User: The target is the PTS mannose/fructose/sorbose transporter subunit IIB from Lactobacillales: MIQLVRIDDRLLHGQVAYSWKAELGYEAIVIVSNSAAEDNIRKAAIKMAKPDGVKLAIRNEEEAVALLKNSKLEALNVFVVVDSIQTADYVLRALDQKVKLNIGGIQKADNKEPLASFAYVTNDDKQMLRDLEADGFDIEFKLVPSDKPKKLTELDK

The starting design is a 79-residue minibinder: NDFEDENFSEEIRFQILLLMRGDRRFFEFLLRLDERDRERFLELAEEELEELRERGMSEERVERARRELRRIIREVDRQ

In silico complex, binder last:
Amino acid sequence: MIQLVRIDDRLLHGQVAYSWKAELGYEAIVIVSNSAAEDNIRKAAIKMAKPDGVKLAIRNEEEAVALLKNSKLEALNVFVVVDSIQTADYVLRALDQKVKLNIGGIQKADNKEPLASFAYVTNDDKQMLRDLEADGFDIEFKLVPSDKPKKLTELDK
Amino acid sequence: NDFEDENFSEEIRFQILLLMRGDRRFFEFLLRLDERDRERFLELAEEELEELRERGMSEERVERARRELRRIIREVDRQ
């Protein structure tokens, strides 16, 4: 079963992978990124971050949803990591069940404003998150497993 | 196959080839790693360099690659 969908624009790196393994008990990681799926340098870096004994898949959006709906994954604890709010929205809405969204890392960029010290977003991004909450998705802002989670309403003033 | 191969040898060897050619993509690869992952990469890369030596790469080329690898990792760590 899918345990969590996390947004992290660095996708996966070792310290995050290990800490979230302890929290979630995941047996498989599905990385969803249209750009990383075509980038052998990024794939190699993501492979370096994978904990031993964990299954890893790196896919574009459409292939990731197809994989996540496969009955082979139903028996596994699955951690999904995506690189953007847009990709998170696509994946979350395509799944047969509602999965919690964790906002982990979204870097500074042009036209983005901080919602948290680790999460920079556009006005369109904020509206997408509001729409997800209105549609019944649970969203938490939490960088590391030991943090207290925050809600969008606490951050979007 | 739905999942990535557990074996890293091809990936490590490719990164060593980039290193030996002075290809910028090696530096970009290291920048994507955190410190833990760079330490793990260094261990795997040292093992692969020794394998290359055992298979006939000159000791001079292996030692030059080792020095360059450590130099670049120190540079990345300062970023």

Where does it sit?

Model: Its helices surround a hydrophobic patch formed by target I41, A44, A45 and M48. Its N-terminal loop follows the target strand around L56, and another loop meets target G14 and Q15. All structures and binding effects here are computed, not measured.

User: What happens with E to R at position 6 and D to S at position 37?

Model: The variant is predicted to bind more weakly, so the start remains the running best. Loop residue 6 loses its salt bridge to target K50, and the shorter serine in helix 3 loses a hydrogen bond to target G14's backbone. Either could matter.

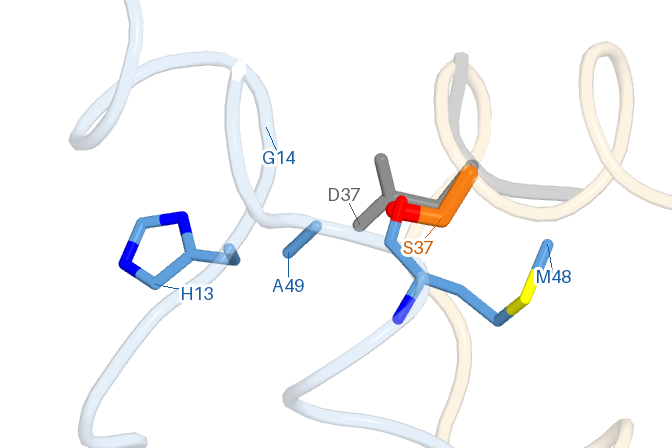
D to S at position 37 near target G14, M48 and A49, with the old side chain gray, the new one orange and target residues blue. Here and below, any dashes link polar atoms that lie close in one sampled model; only those that persist from model to model count as bonds in the text.

User: And D to E at position 2, Q to K at position 15 and R to K at position 40?

Model: That is a predicted loss. Binder N7 loses a backbone hydrogen bond to target K47, but the edited positions largely keep their contacts, leaving the cause unclear.

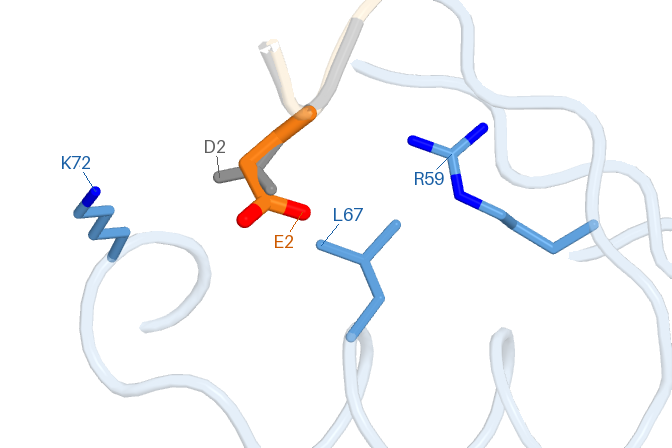
D to E at position 2, beside target R59, L67 and K72.

User: What about E to P at position 6 and F to T at position 29?

Model: It is predicted to bind far worse, and cannot be placed reliably on the target. Proline cannot make the salt bridge to target K50, and threonine is probably too small to cover the hydrophobic patch from helix 2 as phenylalanine does.

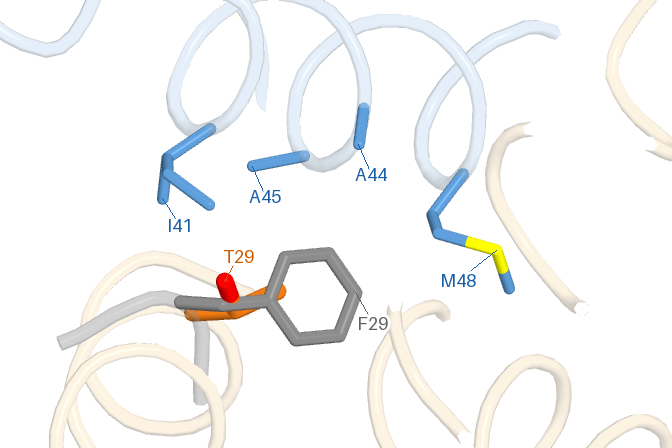
F to T at position 29, overlaid on the earlier pose, with target I41, A44, A45 and M48.

User: R to M at position 25 and R to D at position 36?

Model: The pair is predicted to be deleterious. Methionine still touches target I41, but aspartate in helix 3 gives up arginine's hydrogen bond and packing with target Y18.

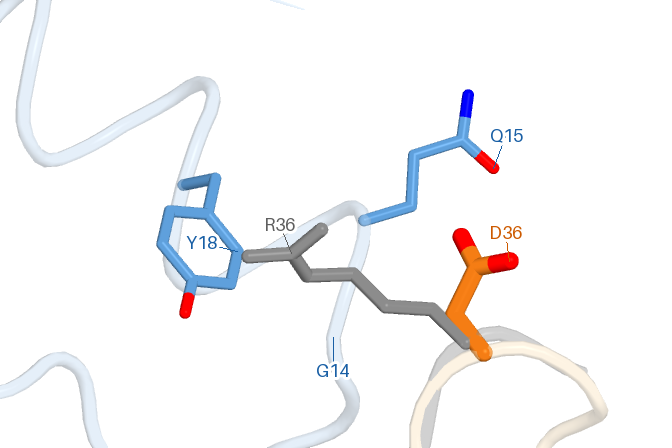
R to D at position 36, near target G14, Q15 and Y18.

User: F to Y at position 8 and R to L at position 32?

Model: This is predicted to bind more tightly and becomes the running best. Tyrosine in helix 1 adds a hydrogen bond to target K47's backbone. Leucine in helix 2 rests against target I41, R42 and A45, plausibly relieving repulsion between the old arginine and target R42.

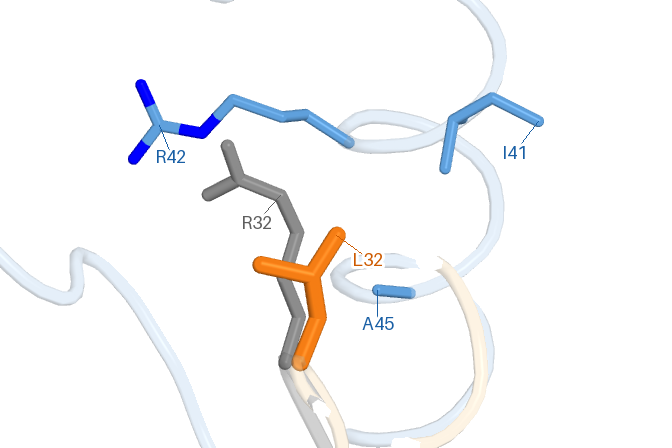
R to L at position 32, with target I41, R42 and A45.

User: D to R at position 2, alone?

Model: It is predicted to be neutral and is not kept. Contact with target L67 goes, but the hydrogen bond to target R59 uses the binder's backbone, which may explain why charge reversal is tolerated.

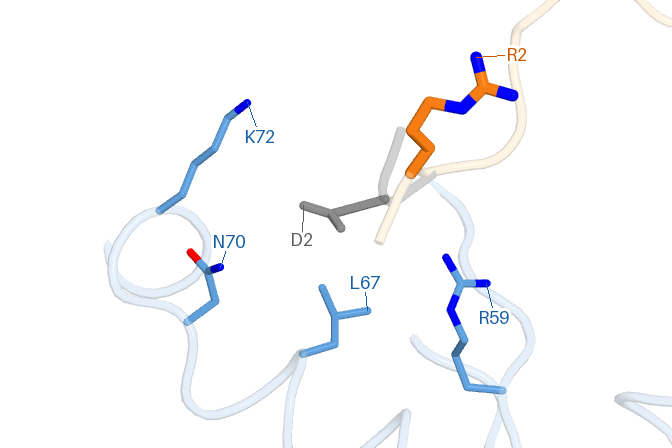
D to R at position 2, near target R59, L67 and K72.

User: L to M at position 33?

Model: A predicted gain makes this the running best. The loop residue touches target A45 and M48 as before. Flexible methionine may fit them more closely, though the contacts alone do not explain it.

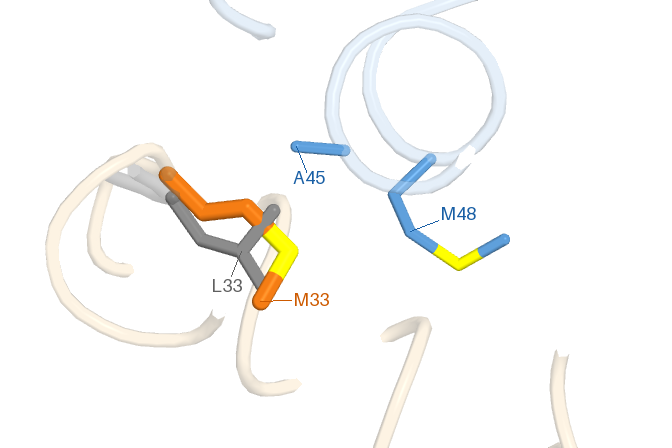
L to M at position 33, against target A45 and M48.

User: How about L to F at position 32 and D to E at position 37?

Model: The predicted loss is large. Phenylalanine keeps leucine's partners, while glutamate still bonds to target G14 but leaves M48. Binder D34 also loses its bond to target Q15, so the larger side chains may crowd this region.

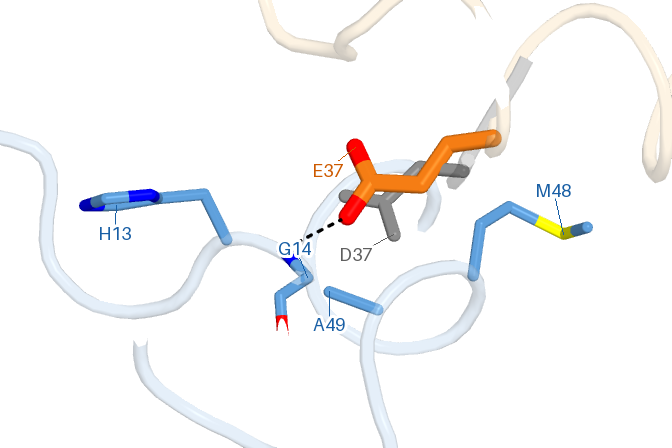
D to E at position 37, among target H13, G14, M48 and A49.

User: E to G at position 4 and D to Q at position 37?

Model: This variant is predicted to bind far more weakly. Glycine loses the backbone pairing with target L56 and salt bridges to target K47 and R59, perhaps loosening the loop. Glutamine bonds to the backbone of target A45 instead of G14.

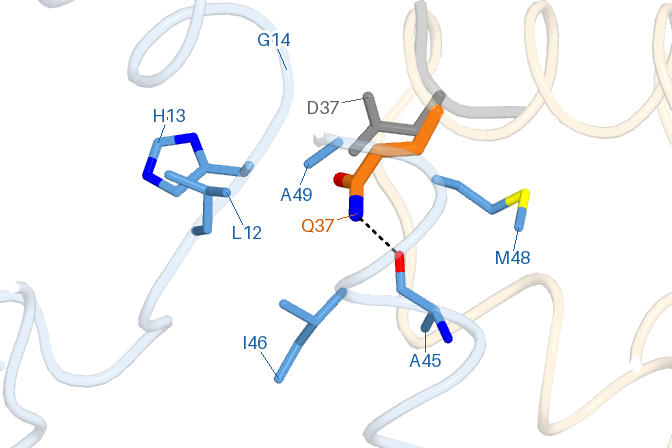
D to Q at position 37, with target H13, G14, A45 and M48.

User: D to E at position 2, M to L at position 33 and D to L at position 37?

Model: Together they are predicted to be deleterious. Position 2 loses a salt bridge to target K72, positions 33 and 37 lose touch with target M48, and leucine's side chain cannot hydrogen-bond to target G14.

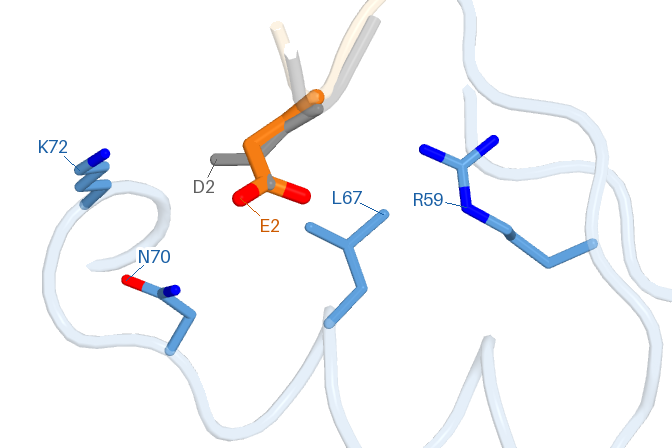
D to E at position 2, near target R59, L67, N70 and K72.

User: F to W at position 3 and E to R at position 28?

Model: The variant is predicted to bind better, and both edits carry forward. Tryptophan keeps target K55 and L56 and spreads its larger ring over hydrophobic target A28, V30, A57, L67 and L73. Arginine in helix 2 forms a salt bridge with target D39, where glutamate has no stable partner.

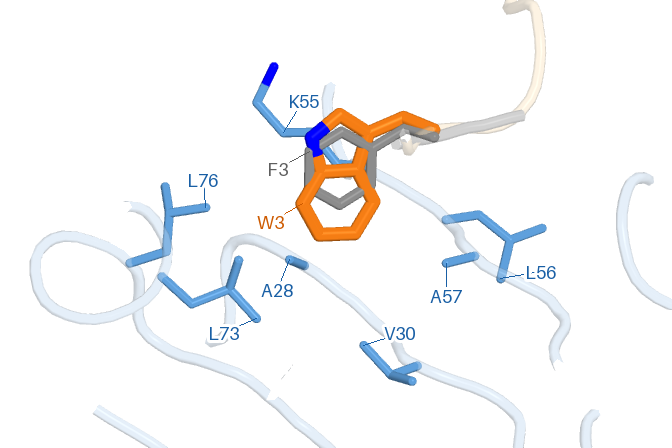
F to W at position 3, with target A28, V30, K55, L56, A57 and L73.

User: N to S at position 1, F to W at position 14 and E to R at position 54?

Model: Predicted binding is about the same, so the running best stands. These positions at most graze the target, before or after.

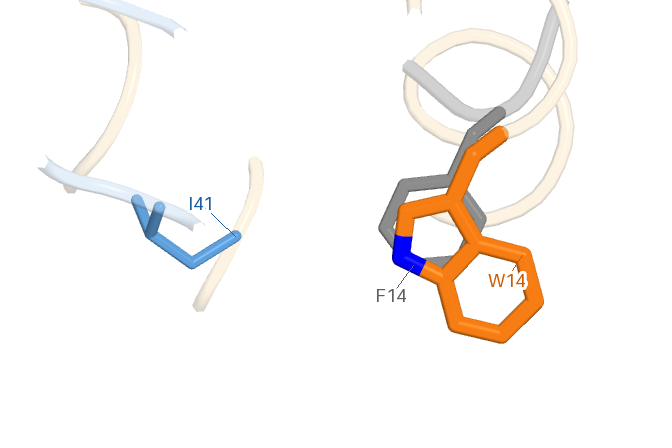
F to W at position 14, with target I41.

User: R to M at position 28 and R to I at position 40?

Model: That brings a large predicted loss. The salt bridges to target D39 and D52 vanish, as do hydrogen bonds from position 40 in helix 3 to the backbone of target M48 and K50. Nonpolar side chains cannot replace these.

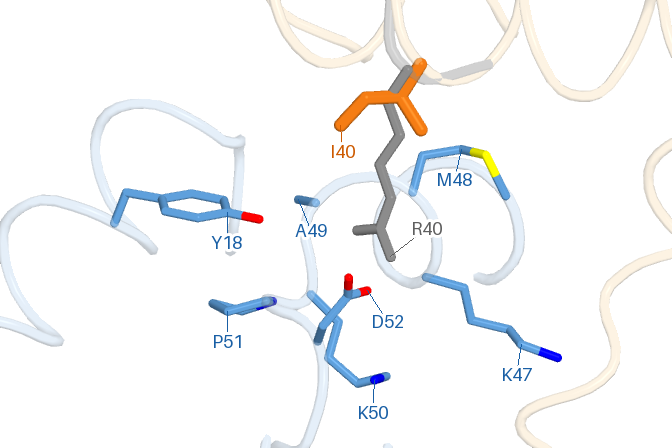
R to I at position 40, near target M48, K50 and D52.

User: Y to F at position 8 and D to N at position 34?

Model: It is predicted to bind worse. Phenylalanine lacks the hydroxyl that bonds to target K47. Asparagine in the loop keeps target H13 but loses the backbone of G14 and Q15, whose amide groups may prefer a charged acceptor.

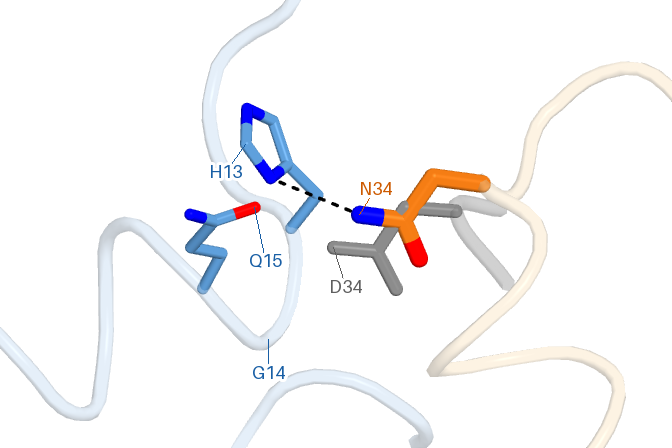
D to N at position 34, beside target H13, G14 and Q15.

User: E to Q at position 4 and R to K at position 40?

Model: The pair is predicted to be neutral and is set aside. Glutamine preserves the backbone pairing with target L56, and lysine preserves the salt bridge to target D52.

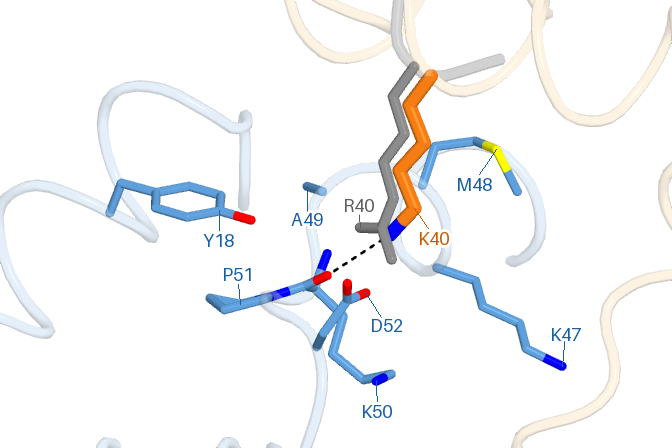
R to K at position 40, with target M48, K50 and D52.

User: W to L at position 3 and D to N at position 34?

Model: This is predicted to bind much more weakly. The smaller leucine no longer reaches target A28, V30, L56 or L67, and asparagine only brushes target H13, G14 and Q15. Separate anchors seem to weaken at once.

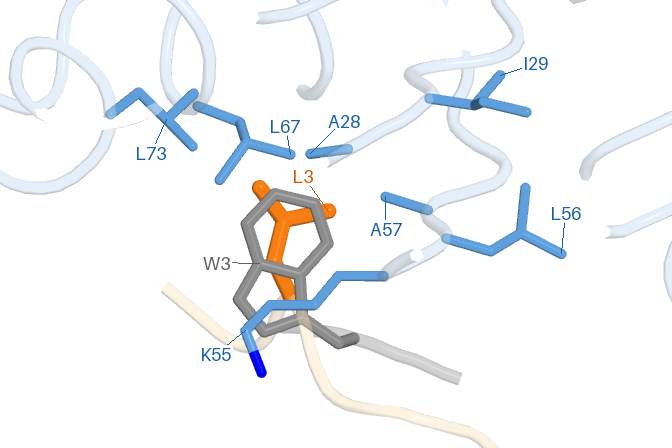
W to L at position 3, among target A28, K55, A57, L67 and L73.

User: E to M at position 11, L to Q at position 19 and E to R at position 43?

Model: The set is predicted to be beneficial and becomes the running best. Methionine in helix 1 trades a salt bridge with target K47 for packing against target A44 and K47. Positions 19 and 43 make no lasting target contact, but may still contribute.

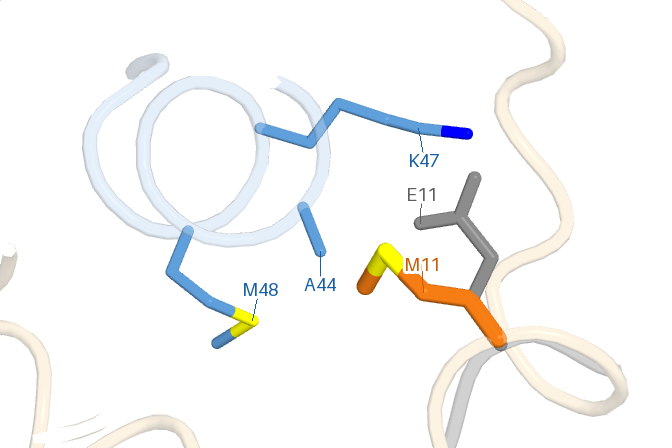
E to M at position 11, with target A44, K47 and M48.

User: D to S at position 2, E to Y at position 6 and R to Q at position 28?

Model: The result is a predicted loss. Salt bridges to target K72, K50 and D39 disappear, and tyrosine's new contacts with target K50, K55 and L56 apparently do not compensate.

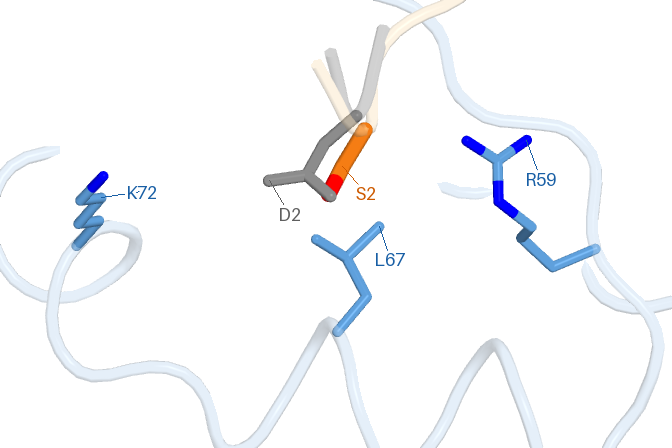
D to S at position 2, near target R59, L67 and K72.

User: Which design is best overall?

Model: The one carrying W3, Y8, M11, Q19, R28, L32, M33 and R43. It is predicted to bind far better than the start, with a confidently modelled interface: NDWEDENYSEMIRFQILLQMRGDRRFFRFLLLMDERDRERFLRLAEEELEELRERGMSEERVERARRELRRIIREVDRQ

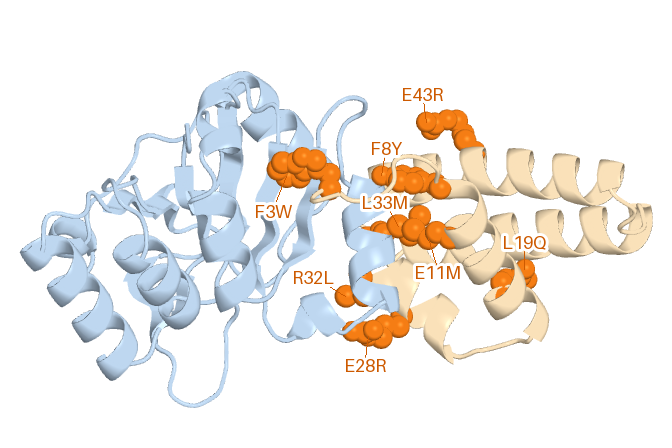
The final complex, with the target pale blue, the binder pale orange and side chains that differ from the start as orange spheres.

User: What does this target want from a binder?

Model: The predictions favor hydrophobic cover for the target helix from I41 to M48, supplied by binder M11, F29, L32, M33, F41 and L44, with binder Y8 bonding to its backbone. Along the target strand, they favor a large aromatic at binder position 3 and backbone pairing at position 4.

Around these, they favor aspartates at binder positions 34 and 37 facing the backbone near target G14, positive side chains at 28 and 40 for target D39 and D52, and glutamate at 6 for target K50. Most edits come in groups, so individual roles are inferences. The predictions argue against shrinking binder residues 3 or 29, replacing either of those aspartates, removing those salt bridges, or placing a positive charge beside target R42.